# An antibody Fv against a Larkinella punicea DUF3024 protein

A tryptophan on a loop marks one edge of this site, with several light-chain residues gathered around it. The target is a DUF3024 domain-containing protein from Larkinella punicea, and the binder is an antibody Fv. All structures and binding outcomes here are computed predictions, and none comes from an experiment.

Target sequence: MPMDILTTVDIIEIMENYIEKVRPPENIRKQLDLSYRIEDQSVILTEIRPIWNNPSESAEYSYAKATFIKSKNVWKIFWLRANLKWYSYEPMPEVSTLKEFLEIIDEDDYHCFKG

Starting design: VH: QVQLQESGPGLVKPSETLSLTCTVSGGSLLSKGDSWGWIRQPPGKGLEWIGSIDDDEFAMYNPSLKSRVTISVDTSKNQFSLKMNSMTAADTAVYYCARNENGHGFPPAGGDEFAFHYWGQGTLVTVSS VL: QSALTQPPSVSGAPGQRVAISCTGSSANLFFHNPVHWYQQLPRTAPKLLIYGSSLRFSGVPDRFSGSQSGTSASLVITGLQPEDEADYFCQSYFRHELISVFGTGTKVTVL

Backbone model:
Amino acid sequence: MPMDILTTVDIIEIMENYIEKVRPPENIRKQLDLSYRIEDQSVILTEIRPIWNNPSESAEYSYAKATFIKSKNVWKIFWLRANLKWYSYEPMPEVSTLKEFLEIIDEDDYHCFKG
Amino acid sequence: QVQLQESGPGLVKPSETLSLTCTVSGGSLLSKGDSWGWIRQPPGKGLEWIGSIDDDEFAMYNPSLKSRVTISVDTSKNQFSLKMNSMTAADTAVYYCARNENGHGFPPAGGDEFAFHYWGQGTLVTVSS
Amino acid sequence: QSALTQPPSVSGAPGQRVAISCTGSSANLFFHNPVHWYQQLPRTAPKLLIYGSSLRFSGVPDRFSGSQSGTSASLVITGLQPEDEADYFCQSYFRHELISVFGTGTKVTVL
Repeated sequence: MPMDILTTVDIIEIMENYIEKVRPPENIRKQLDLSYRIEDQSVILTEIRPIWNNPSESAEYSYAKATFIKSKNVWKIFWLRANLKWYSYEPMPEVSTLKEFLEIIDEDDYHCFKG
Repeated sequence: QVQLQESGPGLVKPSETLSLTCTVSGGSLLSKGDSWGWIRQPPGKGLEWIGSIDDDEFAMYNPSLKSRVTISVDTSKNQFSLKMNSMTAADTAVYYCARNENGHGFPPAGGDEFAFHYWGQGTLVTVSS
Repeated sequence: QSALTQPPSVSGAPGQRVAISCTGSSANLFFHNPVHWYQQLPRTAPKLLIYGSSLRFSGVPDRFSGSQSGTSASLVITGLQPEDEADYFCQSYFRHELISVFGTGTKVTVL
């Protein structure tokens, strides 16, 4: 189920401001850039980088996900394990706001999101 | 402490299939977050990763070998296995099994994803007529 | 798969410092991809020394250290000892491609 349009506008504002804050400098962006996408009830953080054995092409790789649970009014946090499967972020499986999720991603206390 | 032991034939004919088994002791094969790898080393040469299998039995393979390699587990014997089809003289090598301990579990160990913490002794496989 | 490039050999006298480089086939392969280092004594299995580019594995002396810049990694041995004479391999895991790659190997000779 997609989120409603007013909630989606708020999410986009938060995520656009966040990405502008954390993106690498322009001279690095050909080798690493950051982005996000919204899928149904989820916000997904992504890296954009050249494919390692075909560097004339780039791909977008997910590394963090927050899923909104309307009935509980919380965001569930997931991390992507090295096997490319999503797992609950056990130290803080849920947060109240999208900004709290982004703070956890920036801190990365357990090396789950950025390695 | 976990120990790994490779077993299998030391001699394989060209075009035939190699089957190797790694027996794990001192720990469970499907411990959460662990993965298990096969690495080979031709005599006098460098190391080549063949593939790995994780605690969910998801296998990952070196793209250059993927078409002829299968890695699998037998939890009843606490073993994981390598099958490699269409062997040639270029496949003559020492074959190692190895363990990545909790490298993709929680908490991750600060960037040791698919580092190989523990290795077997290795077994020489010669491909010859 | 392309190997990570290491010098074929380095040498030093006991007590000296040696450094081993590890460079990807394209200049930027180590960005967000930690490097692990292994020691292989003659006729033995490799042993993990350094993981996560700079973290020492259990039992590894503090004279072994690792570092990484965005295009290369380095293993440094200070206070070189005769028992450090071995082959050394780097390795990196490229998580988005699900690929592990070893370096070409470096022989360390203690003079």

Heavy- and light-chain residues carry the prefixes H: and L:, and target residues carry none. Numbering is sequential along each chain. Each trial edits the working design, the best so far, and is compared with it.

## Around Arg81 and Asn83

Trial 1 is H:D56S/H:F58L. H:Asp56 forms a salt bridge with Lys85 and a hydrogen bond with Tyr87, while H:Phe58 only grazes Asn83 and Lys85. Predicted binding is about the same, so the starting design stays. The serine loses both bonds and the leucine hardly reaches Asn83. The salt bridge may be worth little, or new contacts elsewhere may offset its loss.

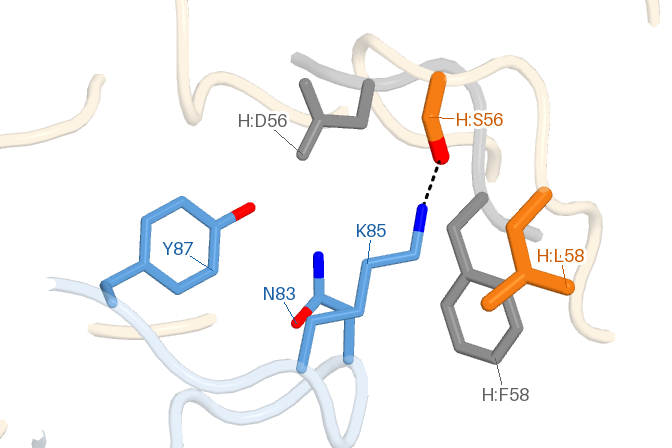
H:D56S/H:F58L near Asn83, Lys85 and Tyr87, with old side chains in gray, new ones in orange and target residues in blue. In every panel, a dashed line is a polar contact in that particular model; the text counts only contacts that most of the models share.

Trial 2 combines H:H104G/H:F106P/L:P34Y/L:H96Y. H:His104 hydrogen-bonds to Arg81, and H:Phe106 lies against Trp79, Glu90, Pro91, Tyr110 and Cys112. L:Pro34 has no lasting contact, and L:His96 bonds to Glu47 and touches Tyr61. The set leaves predicted binding essentially unchanged and is not kept. Both heavy-chain positions largely let go, L:Tyr96 retains Tyr61, and L:Tyr34 gains a hydrogen bond to His111. Gains and losses may cancel.

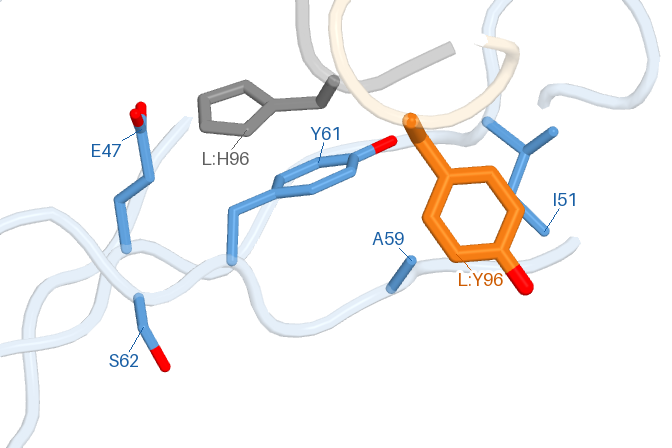
L:H96Y with Glu47, Ala59 and Tyr61.

In trial 3, H:H104V/L:R95V replaces the histidine bonded to Arg81 and an arginine bonded to the Leu80 backbone. This variant is predicted to bind worse and is dropped. No reliable bound arrangement emerges, so contacts cannot explain the result. Glycine was tolerated at H:104 in trial 2, which casts some suspicion on the short, branched valine at L:95.

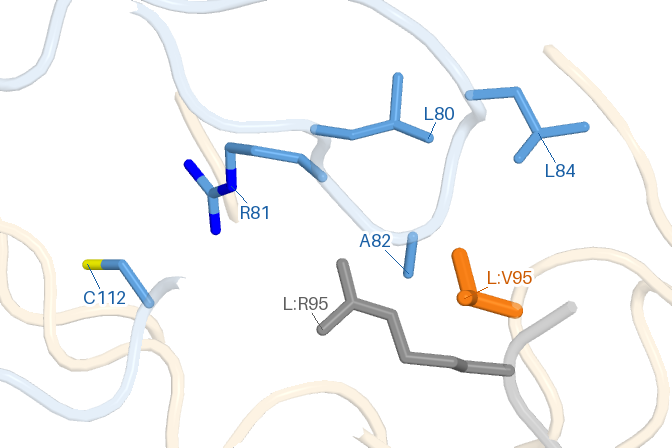
L:R95V near Leu80, Arg81 and Ala82.

## Trp52 and the Tyr110 loop

Trial 4, L:E97Q, removes the charge from a glutamate resting on Trp52. Predicted binding hardly moves, and the glutamate stays. Glutamine keeps the Trp52 contact and adds a hydrogen bond to Tyr61, suggesting that the charge matters little at this stage.

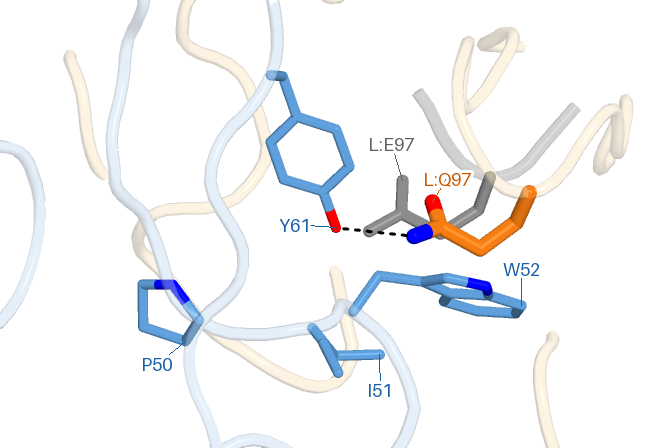
L:E97Q beside Trp52 and Tyr61.

Trial 5, H:F106Y/L:R95M, changes the ring lying between Trp79 and Tyr110 and the arginine bonded to Leu80. The variant is predicted to bind about as well and is not adopted. The Fv shifts, leaving H:Tyr106 just brushing Tyr110, while L:Met95 lies along Leu80, Arg81 and Ala82. As in trial 2, the phenylalanine's broad contact appears replaceable.

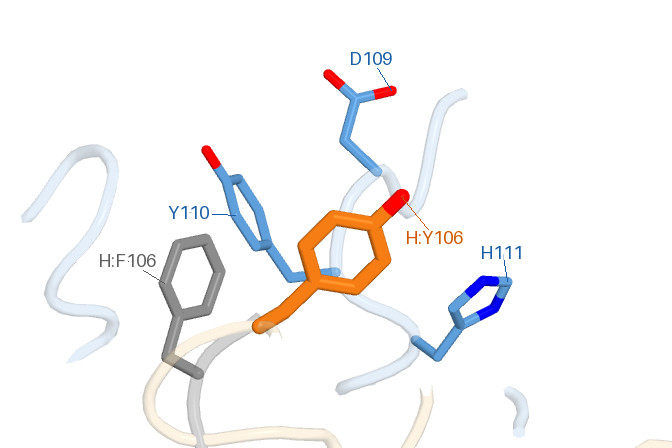
H:F106Y near Tyr110 and His111, with the old binder overlaid on the new arrangement.

## The Ala82 loop and Leu32

Trial 6 is H:G33Y/L:L98Q. H:Gly33 has no stable contact, and L:Leu98 touches Asn83 and Leu84. The pair is predicted to bind better and enters the working design. H:Tyr33 lies against Arg81 and hydrogen-bonds to Glu90, with a backbone bond to Arg81 as well. L:Gln98 keeps Leu84 and bonds to the Ala82 backbone. Both plausibly help by combining packing with polar bonds, but neither is tested alone.

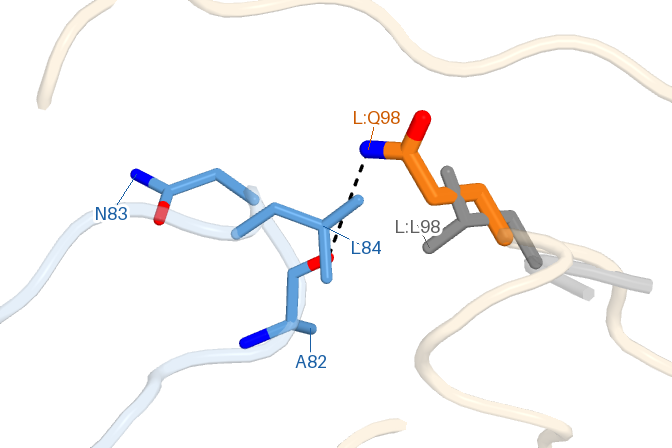
L:L98Q beside Ala82, Asn83 and Leu84.

Trial 7, L:F31I, replaces a phenylalanine that sits against Leu32 and makes a backbone hydrogen bond with Arg49. The result is predicted to bind better, and the edit is carried forward. Isoleucine keeps both interactions, while H:Met60 reaches Ala82 and L:His96 reaches Ala59. The smaller hydrophobic side chain may let the Fv settle more closely, although its own contacts do not show why.

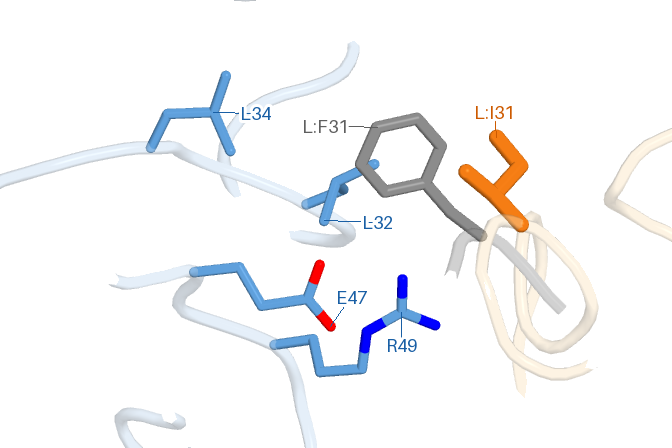
L:F31I with Leu32, Glu47 and Arg49.

## CDR-L3 and the surrounding loops

Trial 8 makes L:L29F/L:R95E. In the working design, L:Leu29 touches Trp52 and has a backbone bond with Arg49, and L:Arg95 now leans on Tyr61. The pair is predicted to bind far worse and is discarded. L:Phe29 scarcely meets Trp52, and L:Glu95 moves to Ala82. A carboxylate probably suits the nearby backbone carbonyls poorly, though the bulkier phenylalanine could share the blame.

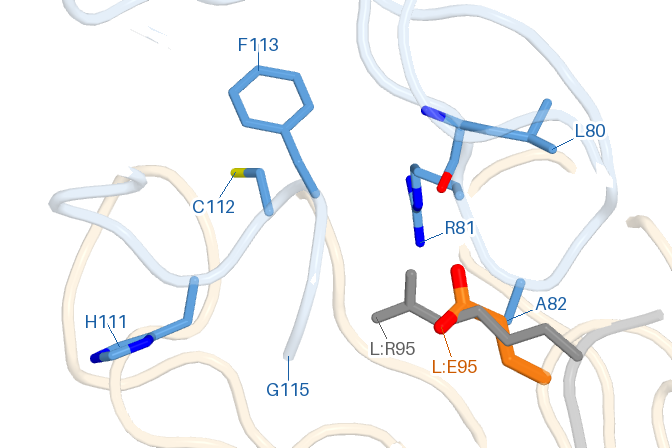
L:R95E near Leu80, Ala82, Cys112 and Gly115.

Trial 9, H:F58N/H:P108S, replaces the phenylalanine now against Asn83 and the proline against Trp79. This design, too, is predicted to bind far worse and is set aside. Both new residues make only glancing contacts. Lost nonpolar packing and a more flexible CDR-H3 are possible causes that this trial cannot separate.

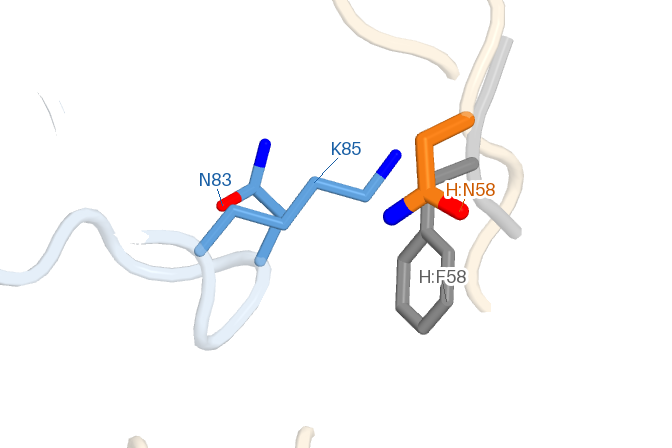
H:F58N beside Asn83 and Lys85.

Trial 10 tests L:H96Y alone, where the histidine touches Ala59 and Tyr61. With tyrosine the Fv is predicted to bind worse, so histidine stays. The larger ring keeps both neighbors, but H:Met60 leaves Ala82 and L:Leu29 loses its Arg49 bond. The local contacts offer no clear explanation, and the edit's presence in neutral trial 2 suggests that context matters.

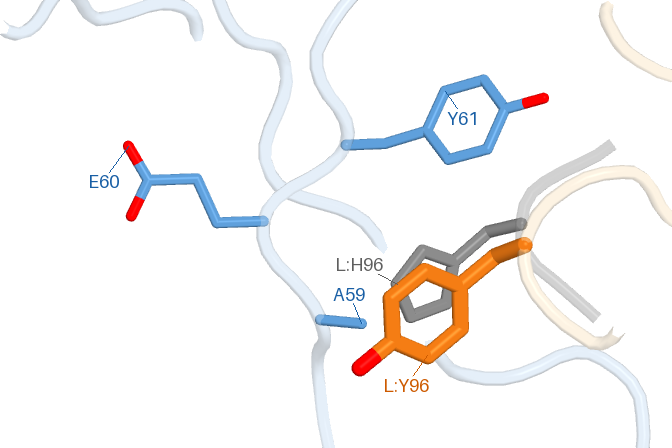
L:H96Y with Ala59, Glu60 and Tyr61.

Trial 11 is H:P107T/L:I31K/L:N33G/L:R95K. H:Pro107 contacts Trp79, Tyr110 and Cys112, L:Ile31 meets Leu32 and Arg49, L:Asn33 grazes Arg49, and L:Arg95 rests on Tyr61. Together the edits are predicted to bind worse, and none is kept. The Fv shifts, and L:Lys95 bonds to the Leu80 backbone. However, H:Thr107 retains only Tyr110, L:Lys31 abandons Leu32 and Arg49, and L:Gly33 loses touch. Lost hydrophobic packing may outweigh the new bond.

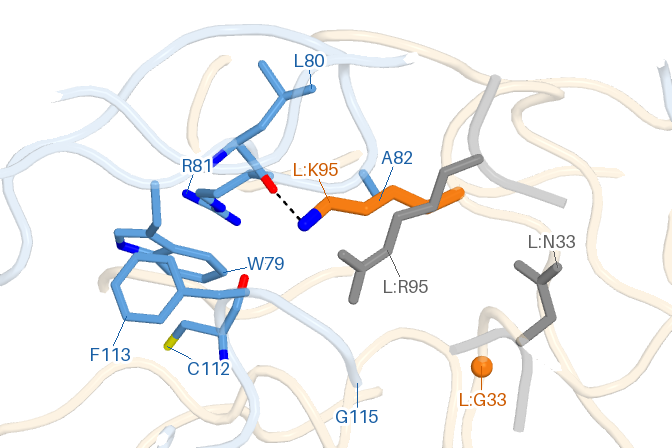
L:R95K/L:N33G near Leu80, Cys112 and Gly115.

Trial 12, H:G110S/L:R95Y, alters a glycine skimming Tyr110 and His111, along with the arginine on Tyr61. The variant is predicted to bind far worse and is rejected. H:Ser110 remains marginal, L:Tyr95 meets Ala82, and L:Pro34 loses Gly115. A rigid ring may fit L:95 less well than a flexible chain.

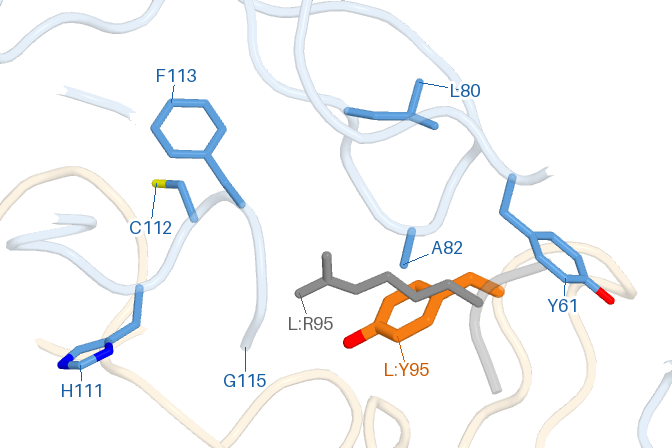
L:R95Y among Tyr61, Leu80, Ala82 and Cys112.

## The His111 loop and Glu47

Trial 13 isolates H:G110S, at the glycine skimming Tyr110 and His111. Alone it is predicted to bind worse, so glycine remains. Serine only brushes His111, and CDR-L1 loses several contacts. The heavy-chain loop may need glycine's backbone freedom. The larger drop in trial 12 suggests that L:Tyr95 adds a cost of its own.

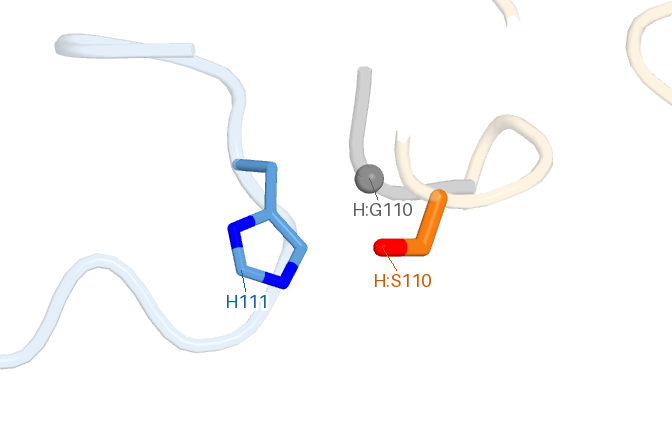
H:G110S beside His111.

Trial 14 makes H:D112T/L:H32N/L:N33K/L:R95K. H:Asp112 has no persistent contact, L:His32 bonds to Glu47 and touches Lys114, L:Asn33 grazes Arg49, and L:Arg95 leans on Tyr61. The combination is predicted to bind better and becomes the working design.

The Fv shifts, with H:Thr112 still out of contact and L:Asn32 against Leu32. L:Lys33 forms a salt bridge with Glu47 and bonds to the Gly115 backbone, despite the like charge of nearby Arg49. L:Lys95 bonds to the backbones of Leu80 and Cys112. Lysine's flexible reach and positive tip seem suited to these oxygen atoms, but no edit is isolated, and L:R95K also appeared in the weaker trial 11 variant.

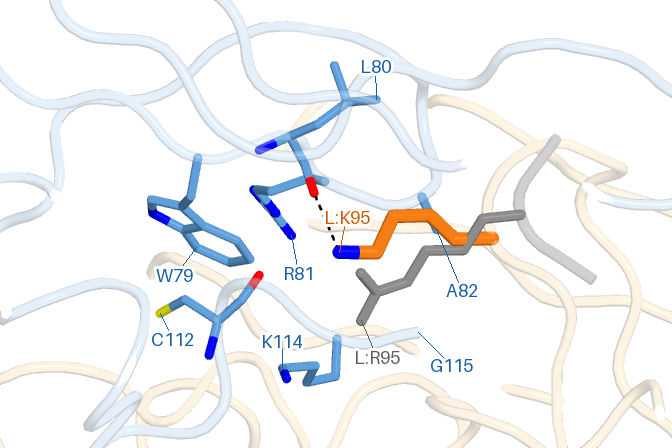
L:R95K among Leu80, Arg81, Cys112 and Gly115.

Trial 15 is H:D34T/H:G111D/L:L55G/L:I99L. H:Asp34 grazes Arg81, H:Gly111 pairs backbone to backbone with His111, L:Leu55 touches His111, and L:Ile99 touches Trp52. This set is predicted to bind far worse and is not retained. H:Thr34 and L:Leu99 behave much like their predecessors, but H:Asp111 loses the backbone bond and L:Gly55 loses contact. The weakened hold on His111 is the likeliest cause.

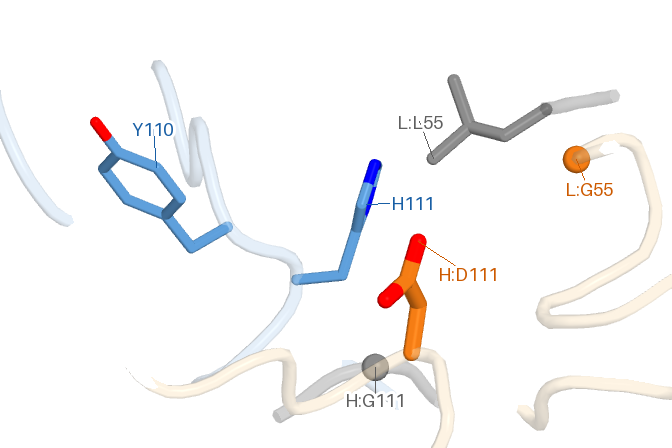
H:G111D/L:L55G near Tyr110 and His111.

## What the target favors

The best design comes from trial 14 and is predicted to bind far better than the start, with a confidently modelled interface. It carries H:G33Y/H:D112T/L:F31I/L:H32N/L:N33K/L:R95K/L:L98Q.

Final design: VH: QVQLQESGPGLVKPSETLSLTCTVSGGSLLSKYDSWGWIRQPPGKGLEWIGSIDDDEFAMYNPSLKSRVTISVDTSKNQFSLKMNSMTAADTAVYYCARNENGHGFPPAGGTEFAFHYWGQGTLVTVSS VL: QSALTQPPSVSGAPGQRVAISCTGSSANLFINKPVHWYQQLPRTAPKLLIYGSSLRFSGVPDRFSGSQSGTSASLVITGLQPEDEADYFCQSYFKHEQISVFGTGTKVTVL

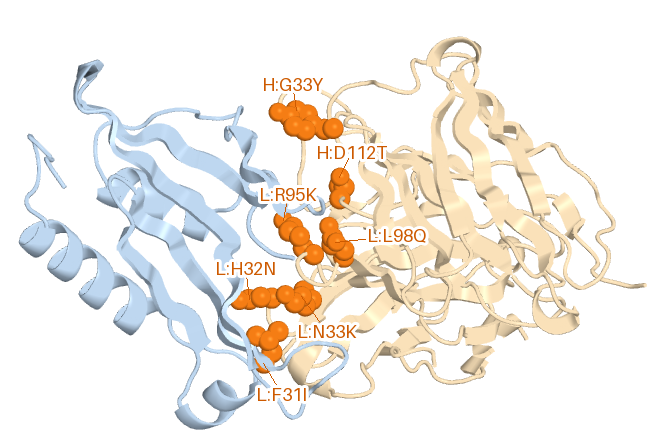
The final complex, with the target in pale blue, the binder in pale orange and side chains that differ from the start as orange spheres.

The predictions favor side chains that both pack and hydrogen-bond along the target's Trp79 to Leu84 stretch: tyrosine at H:33, glutamine at L:98 and a long, flexible residue such as lysine at L:95. They also favor lysine at L:33, facing Glu47 and Gly115. These preferences all come from grouped edits. Isoleucine at L:31, against Leu32, is the one gain shown alone. Glycines at H:110 and H:111 let the backbone pair with Tyr110 and His111, while CDR-L3 covers Trp52 and keeps L:His96 against Tyr61.

The predictions argue against serine at H:110 and tyrosine at L:96, each unfavorable alone. With less certainty, they disfavor acidic, aromatic or short branched residues at L:95, polar replacements at H:58, H:107, H:108 and L:31, and edits that loosen the hold on His111.